Student: The target is a bacterial ribonucleoside-diphosphate reductase, with this sequence: MHAIIYTKPNCPKCRLTDARLSMPHTTRLATDDDYTRFRAKGYQSMPVVQVYRGGTVVDEWSDLQVDSINRWNHA

The starting minibinder is: QFFQKMLDEFFRTPGMSPRERKKIYNLFLLMMKEMIDAQEEMEDAGGAAVKKAWAEIFEKFLKKLKKKVKLSESKIKALRKKFYEKLAKQ

Computed backbone of the complex, before any changes:
């Protein structure tokens, strides 16, 4: 499984999520299209994290979510 | 930055178990989120208002910390001293 962390410039919560999440992941600066999709889902705060299994999103959250991070860190 | 350096010093304190460190780190992440959110909400309010909000958030963190882990009063005192020293330099 692999996670994508969507970020924005100057984002302390993105940096904390990146540093704390121990599962395989990459970061990507969100594009305008990404923001449009995320707002349509009701997400209003960065980061947005999507966890993939074989091309399917199996978990997703926005903002700094300690419980979501711990779920993937075997907490 | 400021809070991460403070927490790194705290984690160097001998006698803390790995389970206690994990609980503290989770509480620290929640505190950091609240402090970041407060700073973003108060960007026009000036430094004194942010420092007051950060102090209130830190004291809430200490209350939660004392409920979840067995820490000596000397460790709590040291953590409080370090936090307020760093806050005064902001």
């Amino acid at each position: 499984m692999h996670a994508i962390i969507y970020t924005k410039p100057n984002c302390p919560k993105c940096r904390l999520t990146d540093a704390r999440l121990s599962m395989p992941h990459t970061t990507r600066l969100a594009t305008d299209d990404d923001y449009t999709r995320f707002r349509a889902k009701g997400y209003q705060s960065m980061p947005v994290v999507q966890v993939y299994r074989g091309g399917t999103v199996v978990d997703e959250w926005s903002d700094l979510q300690v419980d979501s991070i711990n779920r993937w860190n075997h907490a | 930055q400021f809070f991460q350096k403070m927490l790194d010093e705290f984690f160097r304190t001998p006698g803390m178990s790995p389970r206690e460190r994990k609980k503290i780190y989770n509480l620290f992440l929640l505190m950091m989120k609240e402090m970041i959110d407060a700073q973003e909400e108060m960007e026009d309010a000036g430094g004194a208002a942010v420092k007051k909000a950060w102090a209130e958030i830190f004291e809430k963190f200490l209350k939660k910390l004392k409920k979840k882990v067995k820490l000596s009063e000397s460790k709590i005192k040291a953590l409080r001293k370090k936090f307020y020293e760093k806050l005064a330099k902001q």

Tutor: Every structure and binding outcome we discuss comes from a computational prediction, not from a measurement.

Student: What happens with L to M at position 29, L to W at position 30 and M to W at position 32, all in the binder's second helix?

Tutor: This variant scores far below the starting design. Originally, the binder's L29 lies against the target's R20 and V66, L30 against V66, and M32 against L16. After the mutations, the model cannot place the binder reliably, so there are no new contacts to read. Two bulky tryptophans may crowd the interface, but no single mutation can be blamed.

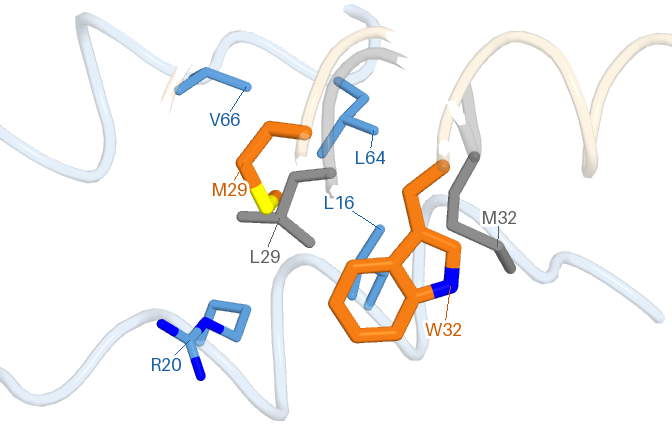
L to M at position 29 and M to W at position 32 near the target's L16, R20, L64 and V66, with old side chains gray, new ones orange and target residues blue. Only one of the repeated predictions is pictured each time, with dashes for its possible hydrogen bonds; some don't hold up in repeat predictions, and the text doesn't count them.

Student: What about K to Y at position 33, on the same helix?

Tutor: That is predicted to weaken binding sharply. The binder's K33 rests against the target's L64 in the starting design, whereas the tyrosine variant has no dependable bound arrangement. The mutation removes a positive charge and replaces a flexible chain with a rigid ring, and either could matter.

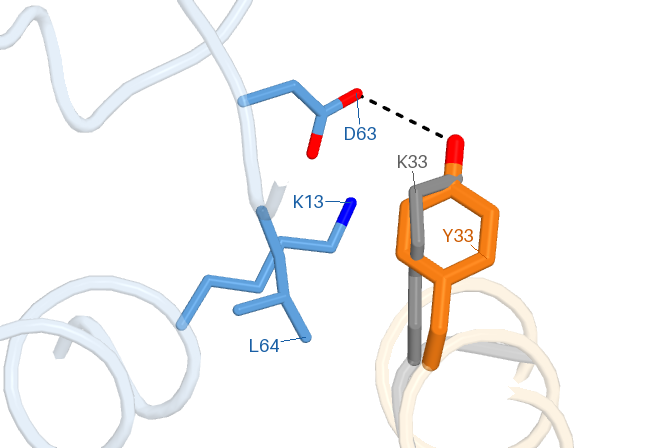
K to Y at position 33, with the target's K13, D63 and L64.

Student: And K to A at position 33?

Tutor: It also comes out far behind the start in the prediction, again without a trustworthy pose. Alanine is small, so excess bulk cannot explain both results. I infer that lysine supplies something both replacements lack, perhaps a long, flexible chain that reaches L64, or a positive tip near the target's acidic D63.

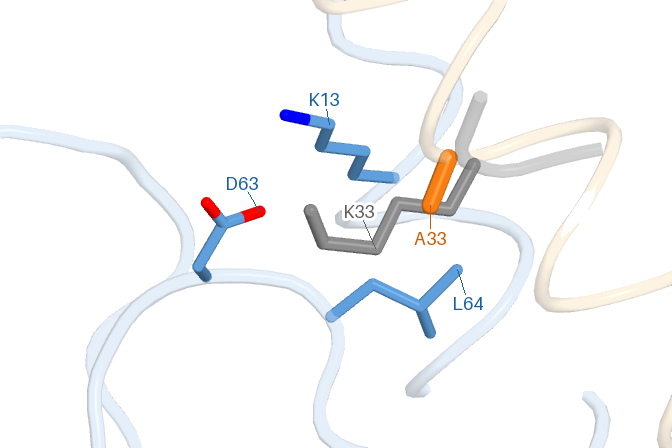
K to A at position 33, with the target's K13, D63 and L64.

Student: How does K to N at position 22 do?

Tutor: It is predicted to strengthen binding, and this variant becomes the current lead. K22, in the second helix, only grazes the target's H74 and A75. N22 instead forms a hydrogen bond with the target's R20, and the binder's L29 gains contact with L16. A neutral amide that can accept a hydrogen bond plausibly suits an arginine neighbor better than another positive charge does.

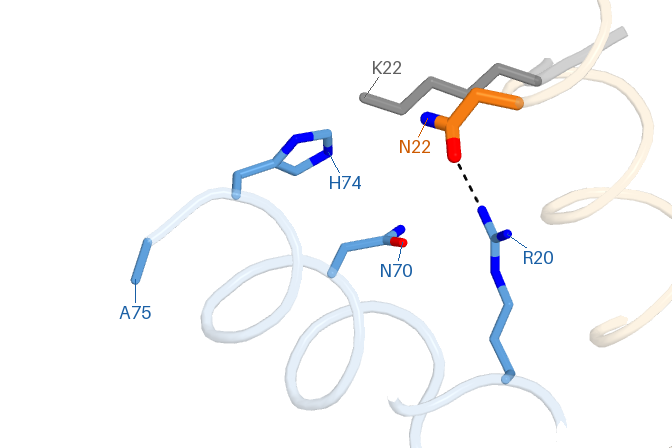
K to N at position 22, with the target's R20, N70, H74 and A75.

Student: Suppose that lead gets N to W at position 22 and L to W at position 29.

Tutor: The variant scores well below the current lead. N22 had its hydrogen bond to R20, and L29 sat among the target's L16, R20 and V66. With the tryptophans, the binder's placement becomes uncertain. Losing the amide or overfilling the space around L29 could each be responsible.

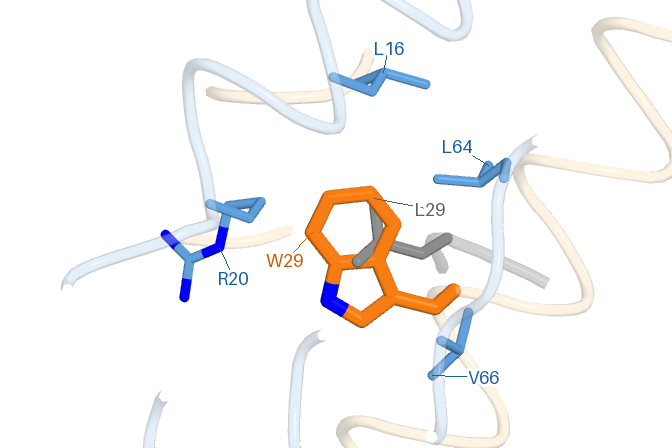
L to W at position 29, with the target's L16, R20, L64 and V66.

Student: What about Q to D at position 1, L to R at position 30 and V to I at position 50?

Tutor: Together they come out ahead in the prediction, and all three carry forward. Position 1, at the chain's tip, and position 50, in the third helix, have no lasting contact with the target before or after. R30 keeps leucine's contact with V66 and adds a salt bridge to the target's D67, while the binder's N26 gains a hydrogen bond to R20. Arginine offers both a hydrocarbon stem and a charged end, which makes it a plausible contributor, though its effect is not isolated.

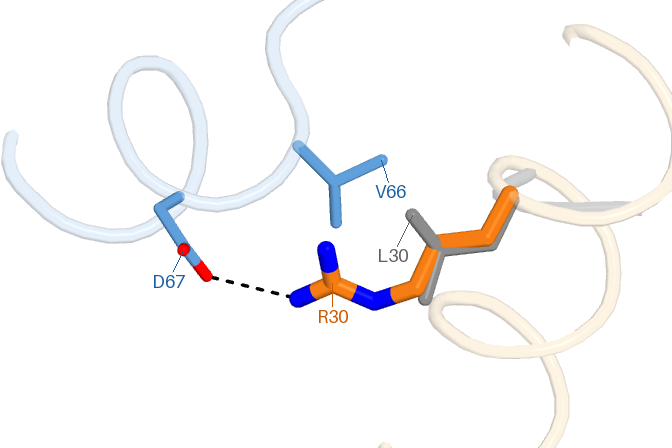
L to R at position 30, with the target's V66 and D67.

Student: And L to Y at position 7 with M to A at position 32?

Tutor: This pair scores above the current lead and takes its place. Position 7, in the first helix, makes no consistent target contact with either side chain. A32 only brushes L16, which methionine had leaned on, but the binder's F3 now meets that leucine. The smaller side chain may leave room for the first helix to approach. The binder's K33 also ends up near the target's K13, a potentially repulsive pairing, so the contacts explain the gain only partly.

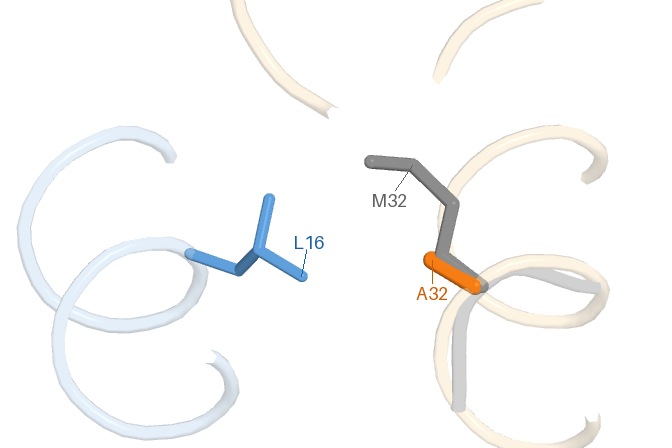
M to A at position 32, with the target's L16.

Student: How about Y to E at position 25 and R to Y at position 30?

Tutor: They are predicted to weaken binding, so the current lead stays. Y25 lay against the target's R20, a contact that E25 does not maintain. Y30 still touches V66, but makes a hydrogen bond to D67 where arginine made a salt bridge. Either the lost packing or the lost charge pairing could account for the drop.

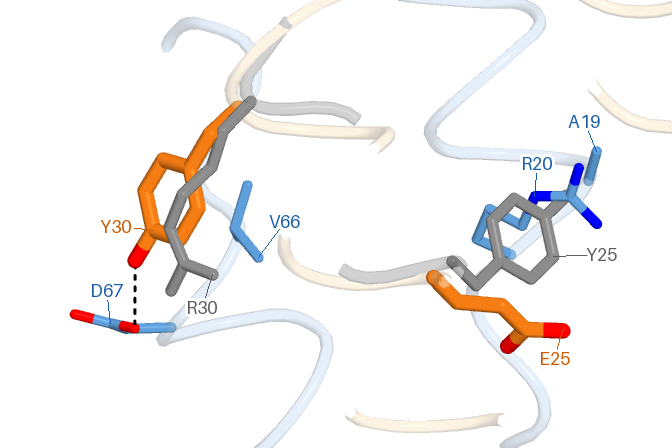
R to Y at position 30 and Y to E at position 25, with the target's A19, R20, V66 and D67.

Student: What follows from F to V at position 28 and I to Q at position 36?

Tutor: The prediction puts this variant far behind. In the current lead, both are on the second helix, with F28 just skimming the target's L16 and I36 nestled against P12 and K13. The variant yields no reliable complex. Polar glutamine may be a poor partner for the proline ring and lysine stem, or shrinking F28 may disturb the binder's own packing.

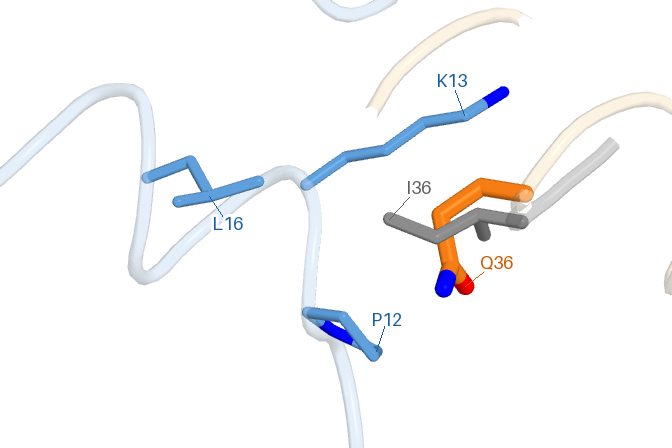
I to Q at position 36, with the target's P12, K13 and L16.

Student: And N to L at position 26 with D to W at position 37?

Tutor: That scores far below the current lead, and the model finds no convincing way to seat it. N26 had hydrogen bonds to the target's R20 and N70 and touched V66. D37 formed a salt bridge with the target's K13, despite lying near the similarly charged D63. Neither new side chain can reproduce those polar pairings, which may explain the loss.

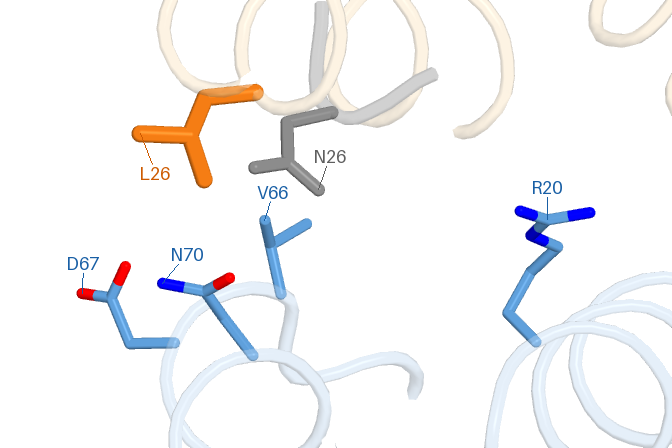
N to L at position 26, with the target's R20, V66, D67 and N70.

Student: What about F to L at position 3 and R to M at position 30?

Tutor: They are predicted to weaken binding substantially. L3 loses the contact F3 had with L16, and M30 hardly reaches V66 and cannot form arginine's salt bridge with D67. Further along, a salt bridge that the lead's K33 makes with D63 disappears, as does D37's unfavorable closeness to D63. That suggests a shift in the interface beyond the mutated sites.

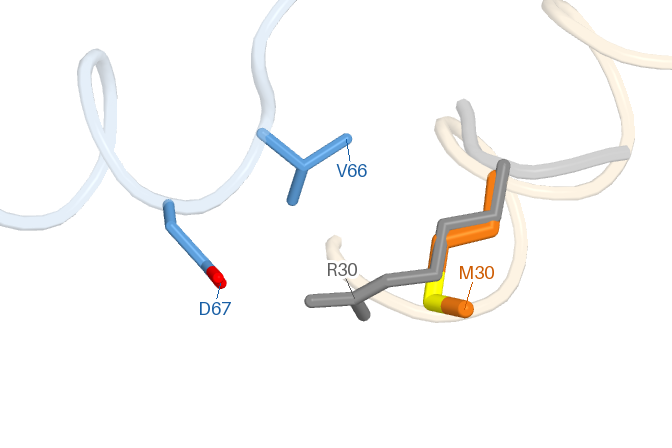
R to M at position 30, with the target's V66 and D67.

Student: How does Y to E at position 25 fare alongside N to D at position 26?

Tutor: It comes out behind the current lead in the prediction. This time E25 keeps tyrosine's contact with R20 and adds a salt bridge to it. D26 retains the contact with V66 and the hydrogen bond to N70, but loses the one to R20. Adjacent acids may repel each other or be costly to strip of water. A new salt bridge does not guarantee a better design.

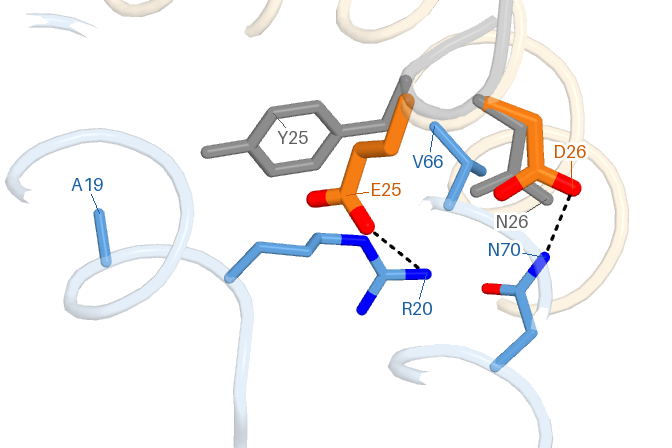
N to D at position 26 and Y to E at position 25, with the target's A19, R20, V66 and N70.

Student: And Y to I at position 25 with D to G at position 44?

Tutor: This variant is predicted to strengthen binding and becomes the current lead. I25 lies against R20 as tyrosine did, and position 44, in a loop, has no regular target contact in either form. The binder's Y7 now settles onto the target's L16 and A19. A more compact side chain at 25 may make room for that, although the glycine could also contribute.

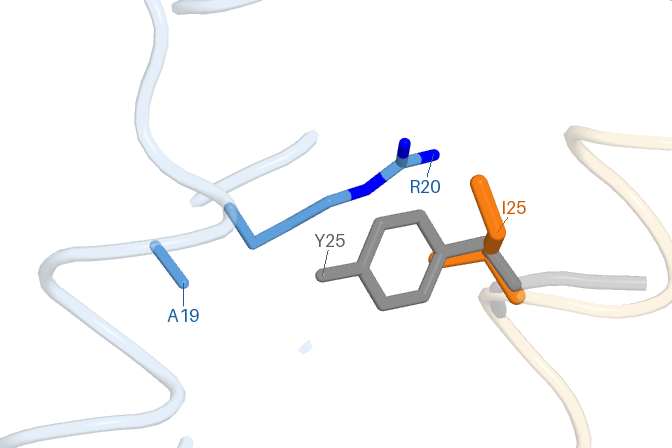
Y to I at position 25, with the target's A19 and R20.

Student: What about N to Q at position 22, I to D at position 25 and I to F at position 36?

Tutor: The combination scores far below the current lead. Q22 touches H74 instead of hydrogen bonding to R20, and D25 trades packing against R20 for a salt bridge. F36 keeps P12 and K13 and also reaches L16 and L64. Elsewhere, the binder's E40 pairs with K13, but N26 loses V66, and Y7 leaves L16 and A19 for a hydrogen bond to R20. The new contacts apparently fail to make up for the displaced ones.

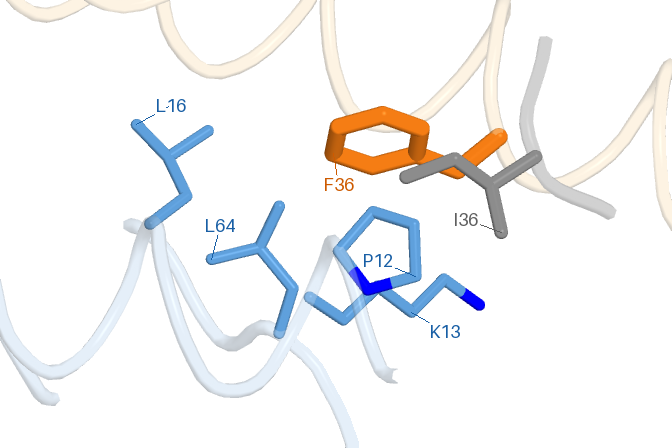
I to F at position 36, with the target's P12, K13, L16 and L64.

Student: What happens with P to L at position 14 and A to S at position 45?

Tutor: They come out far behind in the prediction. Both are loop positions, and neither holds a contact with the target before or after. Yet Y7 loses L16 and A19, while K33 regains L64. Replacing a rigid proline might change how the first helix sits, but the contacts do not establish a cause.

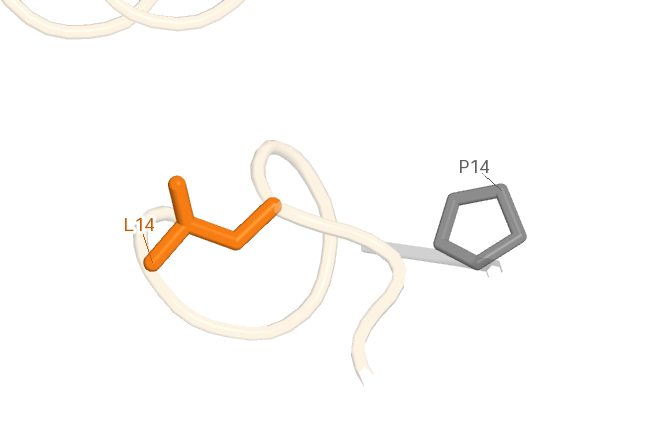
P to L at position 14, with the old binder laid onto the new pose and no target residue near enough to draw.

Student: And I to R at position 25?

Tutor: That is predicted to weaken binding. R25 still lies against R20 and adds a hydrogen bond to N70, which N26 now also packs against. However, N22 switches its hydrogen bond from R20 to H74, and Y7 again gives up L16 and A19 to hydrogen bond with R20. Since this is a lone mutation, the predicted preference for isoleucine over arginine is clear. A long, positive side chain beside the target's arginine probably unsettles the surrounding contacts.

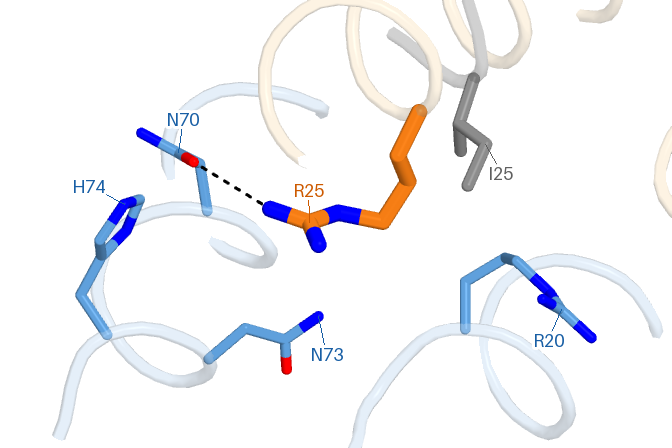
I to R at position 25, with the target's R20, N70, N73 and H74.

Student: Which design is best overall?

Tutor: The lead that gained I25 and G44, which also carries D1, Y7, N22, R30, A32 and I50. It scores far above the start, with a confidently predicted interface. Its sequence is: DFFQKMYDEFFRTPGMSPRERNKIINLFLRMAKEMIDAQEEMEGAGGAAIKKAWAEIFEKFLKKLKKKVKLSESKIKALRKKFYEKLAKQ

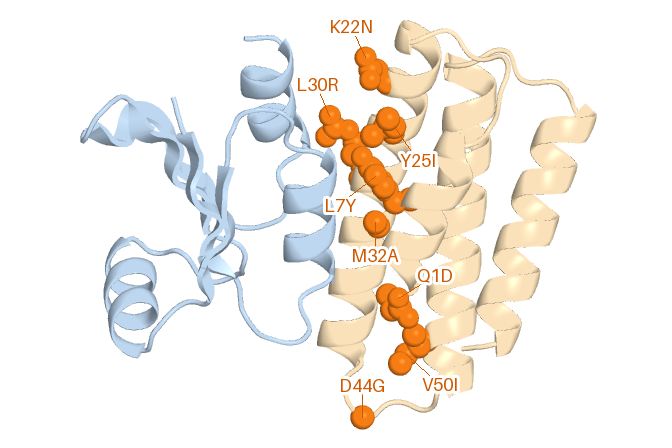
The whole final complex, with the target pale blue, the binder pale orange and side chains that differ from the start as orange spheres.

Student: So what does this target want from a binder?

Tutor: The predictions favor a helix with nonpolar contacts flanked by matched polar ones. The binder's L29 covers the target's L16, R20 and V66, I25 lies on R20, and I36 meets P12 and K13, with Y7 from the first helix resting on L16 and A19. Short amides suit positions 22 and 26, hydrogen bonding to R20 and N70 respectively. R30, K33 and D37 supply opposite charges for the target's D67, D63 and K13.

The predictions argue against replacing K33 with tyrosine or alanine, and against lysine at 22 or arginine at 25. With less certainty, since the mutations came in groups, they also disfavor acids at 25, tryptophans along the contact helix, uncharged replacements for R30 and loop changes like losing P14. Above all, they favor keeping the existing packing intact over adding polar contacts that displace it.